Side-chain substitutions in a minibinder against an N-acetyltransferase

The target was an N-acetyltransferase from Actinomycetota, or possibly one domain of it: MPAPRIETPRLLLRHWRQEDREPFAQMNSNSEVMRYFPQTLDRVQSDLFAEVIQIGLEERDHGLWAVELRNDRSLEPAPFIGFVGLSVPTWNASFTPCTEIGWRLNRPFWGRGFATEAARHVLRYGFQVLKLNEVVSFTSLLNARSMALMERLGMTRDITEDFDHPKVETNNELCRHALYRISDKKWANSN

The starting design was a 64-residue minibinder: MTEKELKERQERRKKIKERLEELREKLMKTKKPPAGSEELIDLFEELYDKLDKLEEKDEEEEER

Here is the predicted structure of the unmutated complex.
């Protein structure tokens, strides 16, 4: 079954469209947005990413939803602002297999609570519809913005679970990651 | 599920796997190193793993 659309007060989490590719590529080439990734993406890499993401949404009940800012009263098309969603890493770590929540929004949409709003609705979908027992999130220790967002979602970190990301070179400053977790029981107690 | 519906589902997944291979090949030809595309590579691996598991379930259904 394909992943469903998810509505929030200000956002629509949806399947990807061809017109998303240009703003997604602009976002992925932005060094500020991509600050905590080893490198930015070129247009070809970004378009490939968008296409593979969409295949994933069509073939699964989850994935990385395109995030659209709802704009029902404008003649302009509602803007694509980034993605939020769920992934299942296949690489080995002490905490895998797991379901990961992640996000990336374009710079103009930061600081407005959009990623938090989208991620909260994705967590609800994961716990209530997918019946997940736990969701994790991880990011470079340098990425204070994302760590703060994980804490706003009610996720917690045990410093002893910090890890070296197996896909990042050990001499890269981005190698060391924080791991955050939220169980279905903790989520249910807070929601 | 009918035999026709199962065959159509298997054919669709085969085409998706073929498309994913084409996209992976395109990625390996980009000017930037593939190592910088970790998220995209991870997603390919995730989707292959899912499709392999579904293919195994389809094969079990066929044997009944």
């Amino acid at each position: 079954m394909p992943a469903p659309r998810i509505e929030t007060p200000r956002l629509l989490l949806r399947h990807w469209r061809q017109e998303d590719r240009e703003p997604f590529a602009q976002m992925n080439s932005n060094s500020e947005v991509m600050r905590y990734f080893p490198q930015t993406l070129d247009r070809v890499q970004s378009d490939l990413f968008a296409e593979v993401i969409q295949i994933g949404l069509e073939e699964r009940d989850h994935g990385l939803w395109a995030v659209e800012l709802r704009n029902d009263r404008s003649l302009e098309p509602a803007p694509f602002i980034g993605f939020v969603g769920l992934s299942v890493p296949t690489w080995n770590a002490s905490f895998t297999p797991c379901t990961e929540i992640g996000w990336r929004l374009n710079r103009p949409f930061w600081g407005r609570g959009f990623a938090t709003e989208a991620a909260r609705h994705v967590l609800r979908y994961g716990f209530q519809v997918l019946k997940l027992n736990e969701v994790v999130s991880f990011t470079s220790l340098l990425n204070a913005r994302s760590m703060a967002l994980m804490e706003r979602l009610g996720m917690t970190r045990d410093i002893t679970e910090d890890f070296d990301h197996p896909k990042v070179e050990t001499n890269n400053e981005l190698c060391r990651h924080a791991l955050y977790r939220i169980s279905d029981k903790k989520w249910a107690n807070s929601n | 599920m009918t035999e026709k519906e199962l065959k159509e589902r298997q054919e669709r997944r085969k085409k998706i796997k073929e498309r994913l291979e084409e996209l992976r090949e395109k990625l390996m030809k980009t000017k930037k190193p593939p190592a910088g595309s970790e998220e995209l590579i991870d997603l390919f691996e995730e989707l292959y793993d899912k499709l392999d598991k579904l293919e195994e379930k389809d094969e079990e259904e066929e044997e009944r």

Two binder helices lay against a target helix carrying the hydrophobic L48, F49, V52 and I55 and the acidic E51 and E59. The binder's second helix also reached target R60, R104, K167 and the stretch from S87 to T90. All structures and binding effects described here were predicted, not measured.

1. The first mutant was D42N+E63K. In the binder's second helix, D42 formed a salt bridge with target K167, while E63 had no lasting contact. The modelled interface improved, and this became the running best. N42 hydrogen-bonded to the backbone of target V88 and T90 and to the T90 side chain, and rested against P89. An amide can donate hydrogen bonds where aspartate cannot, a plausible explanation, although K63, still without a partner, changed the charge too.

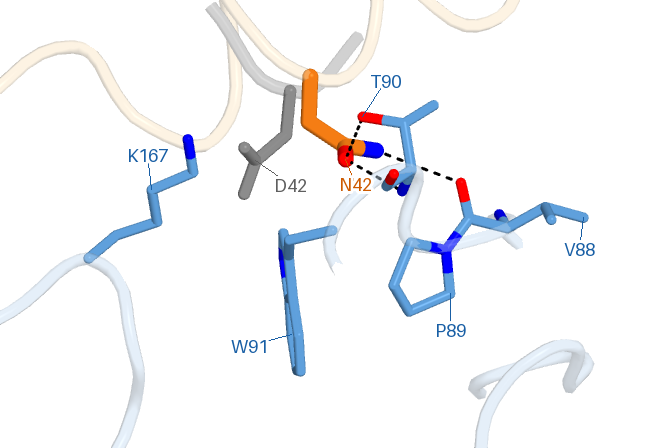
D42N beside target V88, P89, T90 and K167, with the old side chain gray, the new one orange and target residues blue. The close-ups each come from a single predicted structure, whose polar contacts are dashed; the text counts only contacts that most of the models share.

2. A35P+S37T altered the start of the second helix, where A35 grazed target P38 and S37 grazed target L41 and Q45. The mutant was predicted to bind far worse than the running best. The binder shifted, T37 met target L48 and V52, and binder K26 and T30 lost their contacts. Proline's rigid backbone may have redirected the neighbouring loop.

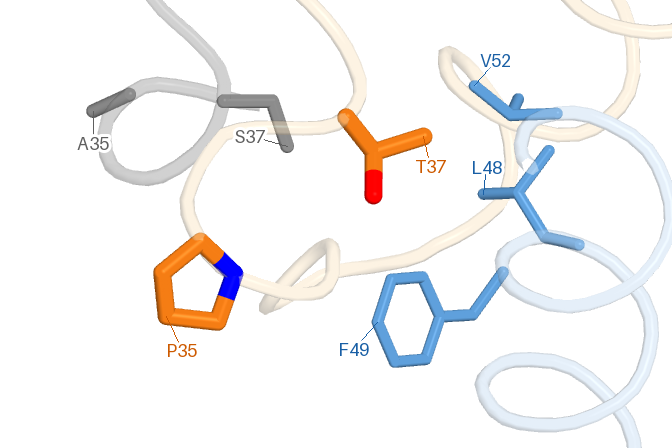
A35P+S37T near target L48, F49 and V52, with the old binder superimposed on the new pose.

3. L23F+P33K replaced a first-helix leucine lying against target L48 and E51, and a loop proline whose backbone hydrogen-bonded to target Q39. The modelled interface deteriorated sharply. In a shifted pose, F23 kept only target L48, K33 had no stable partner, and binder L20, L27 and T30 lost their packing. Either the bulkier ring or a looser loop could have unseated the helix.

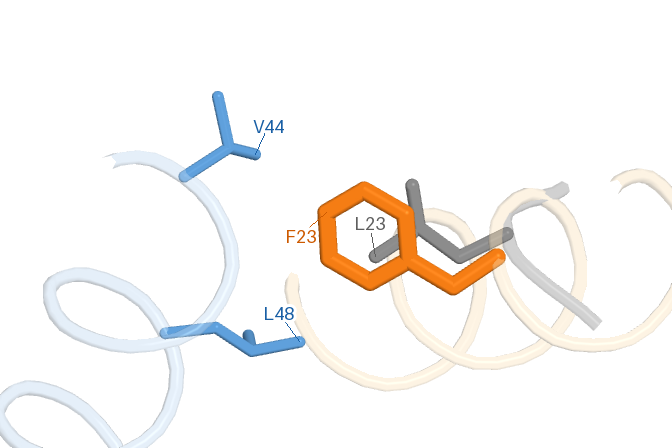
L23F near target V44 and L48, with the old binder superimposed on the new pose.

4. Next came F44L+K50F, in the second helix. F44 sat against target V52, and K50 only brushed target E59. Predicted binding was better, and both substitutions joined the running best. L44 kept the V52 contact and F50 lay against target E59 and R60, though binder P33 lost its hydrogen bond. The ring may have covered the aliphatic parts of those charged side chains, but the smaller residue at 44 could also have helped.

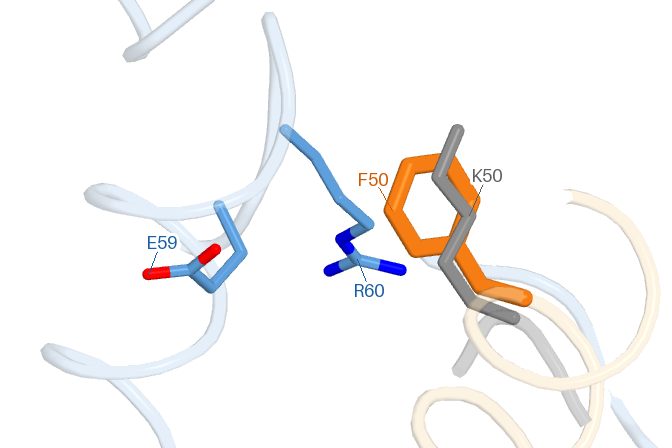
K50F beside target E59 and R60.

5. R19W+E46L exchanged two charged residues. R19 formed a salt bridge with target E51; E46 formed one with target R60, touched S87 and hydrogen-bonded to the V88 backbone. This mutant was predicted to bind much worse. It could not be placed reliably on the target, so no new contacts could be read. Losing both salt bridges was a likely cause.

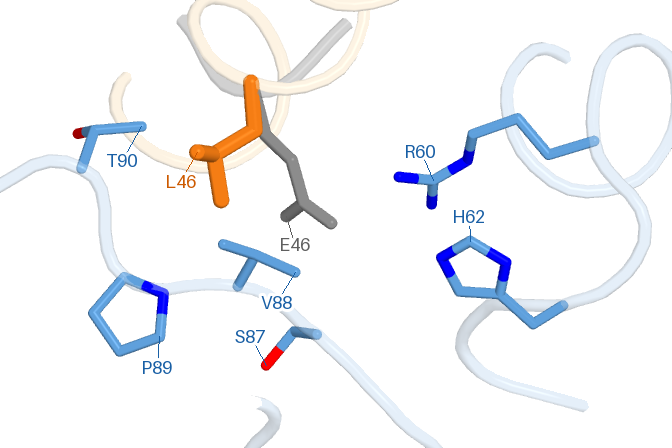
E46L near target R60, S87 and V88, with the mutant superimposed on the earlier pose.

6. In N42P+F50L, the outgoing asparagine bonded to target V88 and T90, and the phenylalanine covered target E59 and R60. A large deterioration of the modelled interface followed. P42 touched target W91 and K167 instead, and L50 reached only R60. Proline cannot donate those hydrogen bonds and may have strained the helix, though its effect was not separated from that of losing the ring.

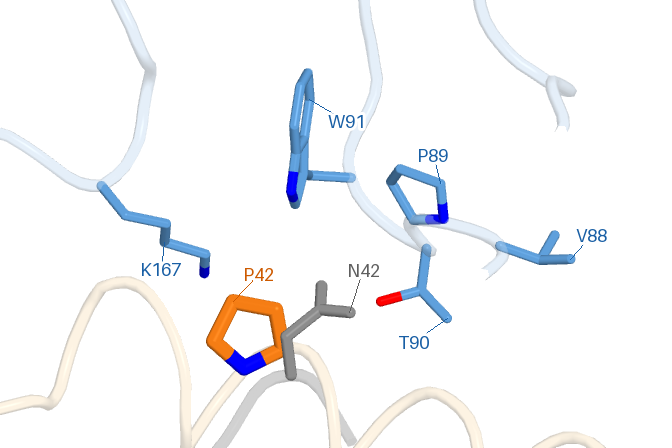
N42P beside target V88, T90, W91 and K167.

7. L23V+S37T involved L23, which touched target L48, E51 and V52, and S37, at the edge of target L41 and Q45. Predicted binding was about the same, so the running best stayed. V23 kept all three neighbours, T37 met Q45, and binder R19 moved its salt bridge from target E51 to E58. The apparent tolerance of S37T cast suspicion on A35P in mutant 2.

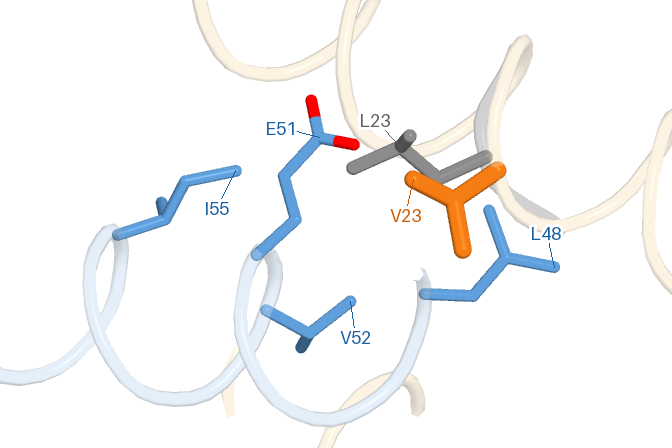
L23V among target L48, E51, V52 and I55.

8. A35K+E38Q changed an alanine that skimmed target P38 and Q39, and a glutamate resting against target K167. The modelled interface scarcely changed in quality, and neither substitution was kept. K35 remained peripheral and Q38 still touched K167, suggesting that position 38 did not need its charge. Binder N42 lost its contacts with target V88 and P89, perhaps offset by new packing elsewhere.

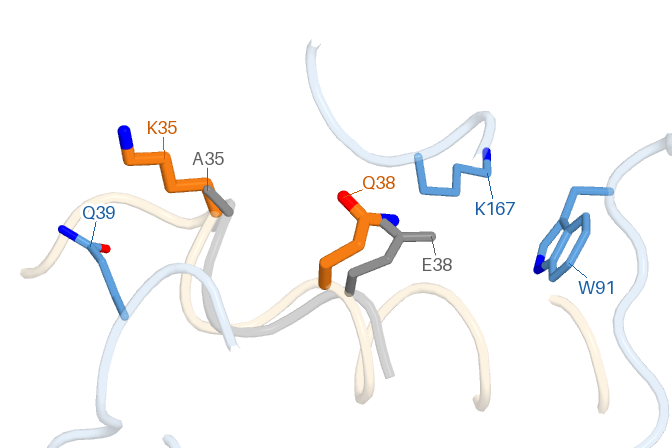
A35K+E38Q near target Q39, W91 and K167.

9. E38Q+L47F repeated the substitution beside target K167 and replaced a second-helix leucine lying on target G56 and R60. The pair was predicted to bind far worse. F47 added contacts with target I55 and E59, but binder N42 lost its bonds to the backbone of target V88 and T90. Since E38Q had been tolerated, the ring was the likelier cause, perhaps levering the helix away from that loop.

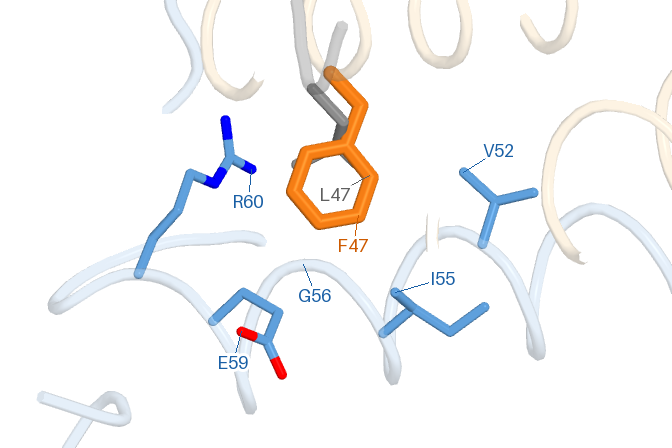
L47F beside target I55, G56, E59 and R60.

10. With R19Y+E39A, the residues replaced were R19, paired with target E51, and E39, which paired with target R104 and touched F37 and F49. The modelled interface deteriorated greatly. Y19 hydrogen-bonded to E51 and touched target I55, while A39 retained only F49. The tyrosine's contacts probably could not make up for two lost salt bridges.

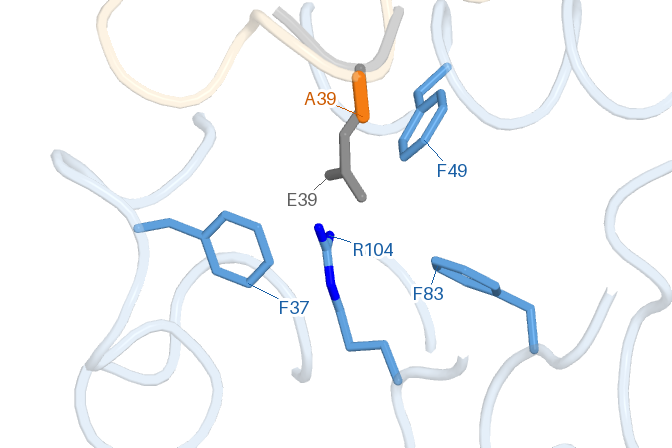
E39A near target F37, F49, F83 and R104.

11. L23P+F50P put a proline in each helix, where L23 had met target L48, E51 and V52, and F50 had met target E59 and R60. Binding was predicted to be far worse. P23 still touched L48 and V52, but P50 made no consistent contact. Prolines interrupt helical hydrogen bonding, which likely compounded the lost packing.

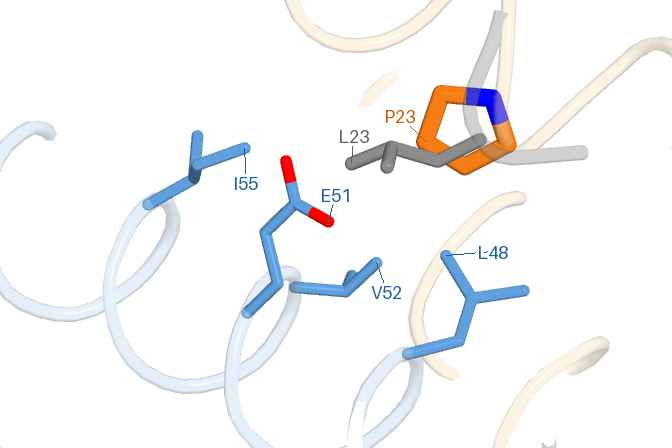
L23P among target L48, E51, V52 and I55.

12. T30V+G36L changed two marginal contacts: loop residue T30, near target V44 and Q45, and G36, early in the second helix near target Q39 and L41. The modelled interface deteriorated markedly. V30 settled against Q45, L36 made only glancing contact, and binder L27 left target L48. These contacts explained little; the turn into the helix may have needed glycine's flexibility.

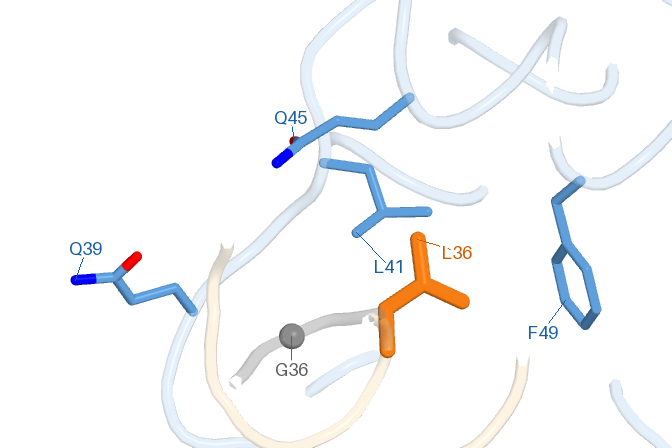
G36L near target Q39, L41, Q45 and F49.

13. S37T+L47M returned to the serine near target L41 and Q45 and the leucine on target G56 and R60. The mutant was predicted to bind worse. T37 touched Q45 and M47 kept leucine's partners, but binder N42 lost both bonds to the target backbone, as in mutant 9. With S37T tolerated in mutant 7, leucine's shape at 47 seemed to matter for seating the helix.

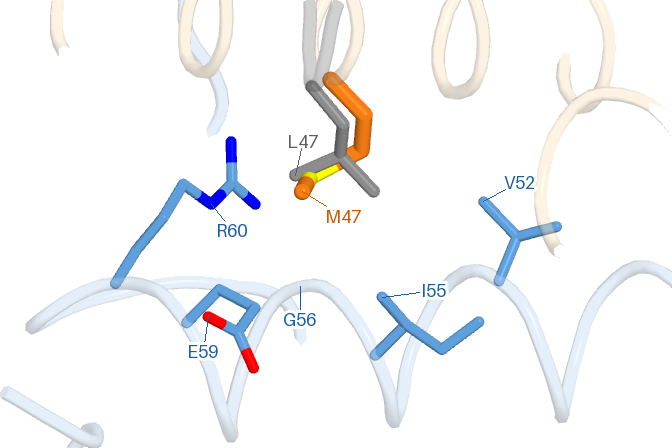
L47M beside target V52, G56 and R60.

14. In S37M+E39L, the same lightly engaged serine changed along with the glutamate that touched target F37 and F49 and paired with R104. Much worse binding was predicted. M37 lay against target L41 and Q45, and L39 against target F49, L64 and F83. As in mutant 10, hydrophobic contact apparently failed to replace the salt bridge, although M37 may have contributed.

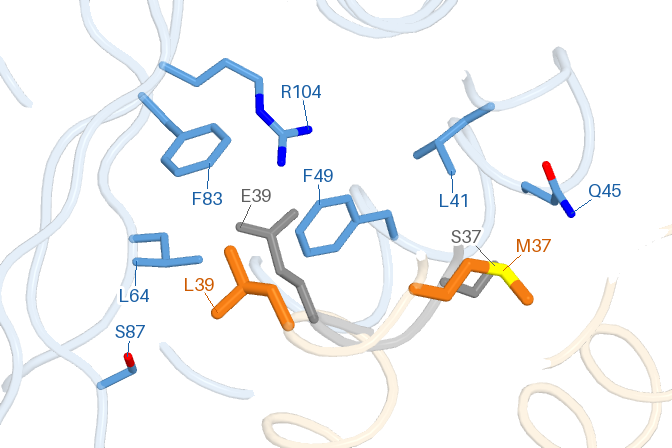
S37M+E39L near target L41, Q45, F49, L64, F83 and R104.

15. L23V+T30S trimmed the leucine on target L48, E51 and V52 and the threonine bordering target V44 and Q45. Predicted binding held roughly level, leaving the running best in place. V23 kept L48 and V52, and S30 stayed marginal. Binder R19 lost its salt bridge to E51 while gaining contact with target I55, suggesting that this bridge was dispensable here.

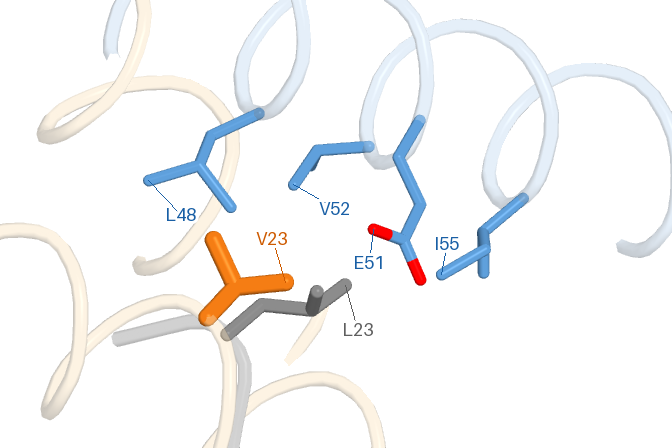
L23V beside target L48, E51, V52 and I55.

16. L27V+E46V replaced a first-helix leucine on target L48 and the glutamate engaging target R60, S87 and V88. The modelled interface deteriorated severely. V27 hardly reached L48, and V46 merely touched V88, with no salt bridge or hydrogen bond. Together with mutant 5, this pointed to E46's polar contacts, though thinner packing on L48 could also have mattered.

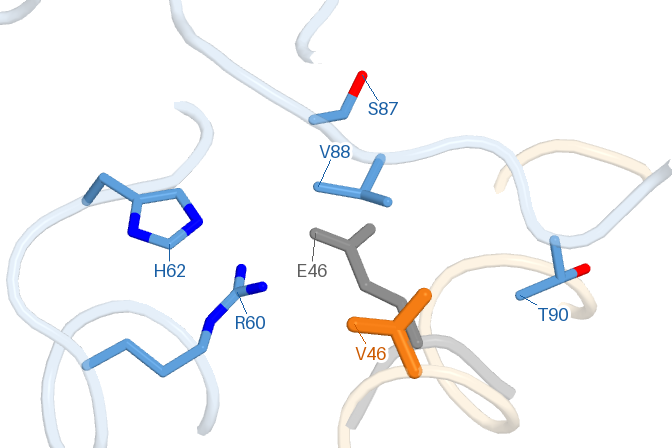
E46V near target R60, S87, V88 and T90.

The best design overall was mutant 4, carrying D42N+F44L+K50F+E63K and predicted to bind far better than the start: MTEKELKERQERRKKIKERLEELREKLMKTKKPPAGSEELINLLEELYDFLDKLEEKDEEEEKR

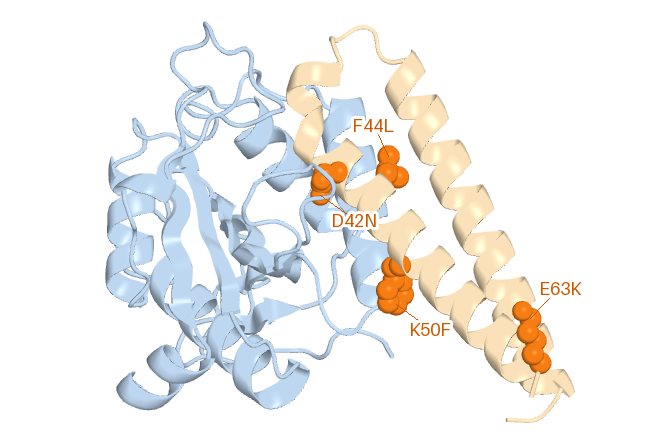
The final complex, with the target pale blue, the binder pale orange and side chains that differ from the start as orange spheres.

The predictions favored an aliphatic binder face, made of L20, L23, L27, L40, L43, L44 and L47, along the target helix from L48 to G56. Valine was tolerated at binder position 23, whereas leucine did best at 47. Around that core they favored an amide at 42 for the target's V88 to T90 loop, glutamates at 39 and 46 for target R104 and R60, and an aromatic ring at 50 over target E59 and R60. Arginine at 19 was best retained, though its partner could vary.

Because substitutions came in pairs, these individual preferences remained inferences. The predictions argued against trading E39 or E46 for hydrophobic residues, placing rings at 23 or 47, adding prolines to the helices, and replacing P33 or G36 around the binder's turn.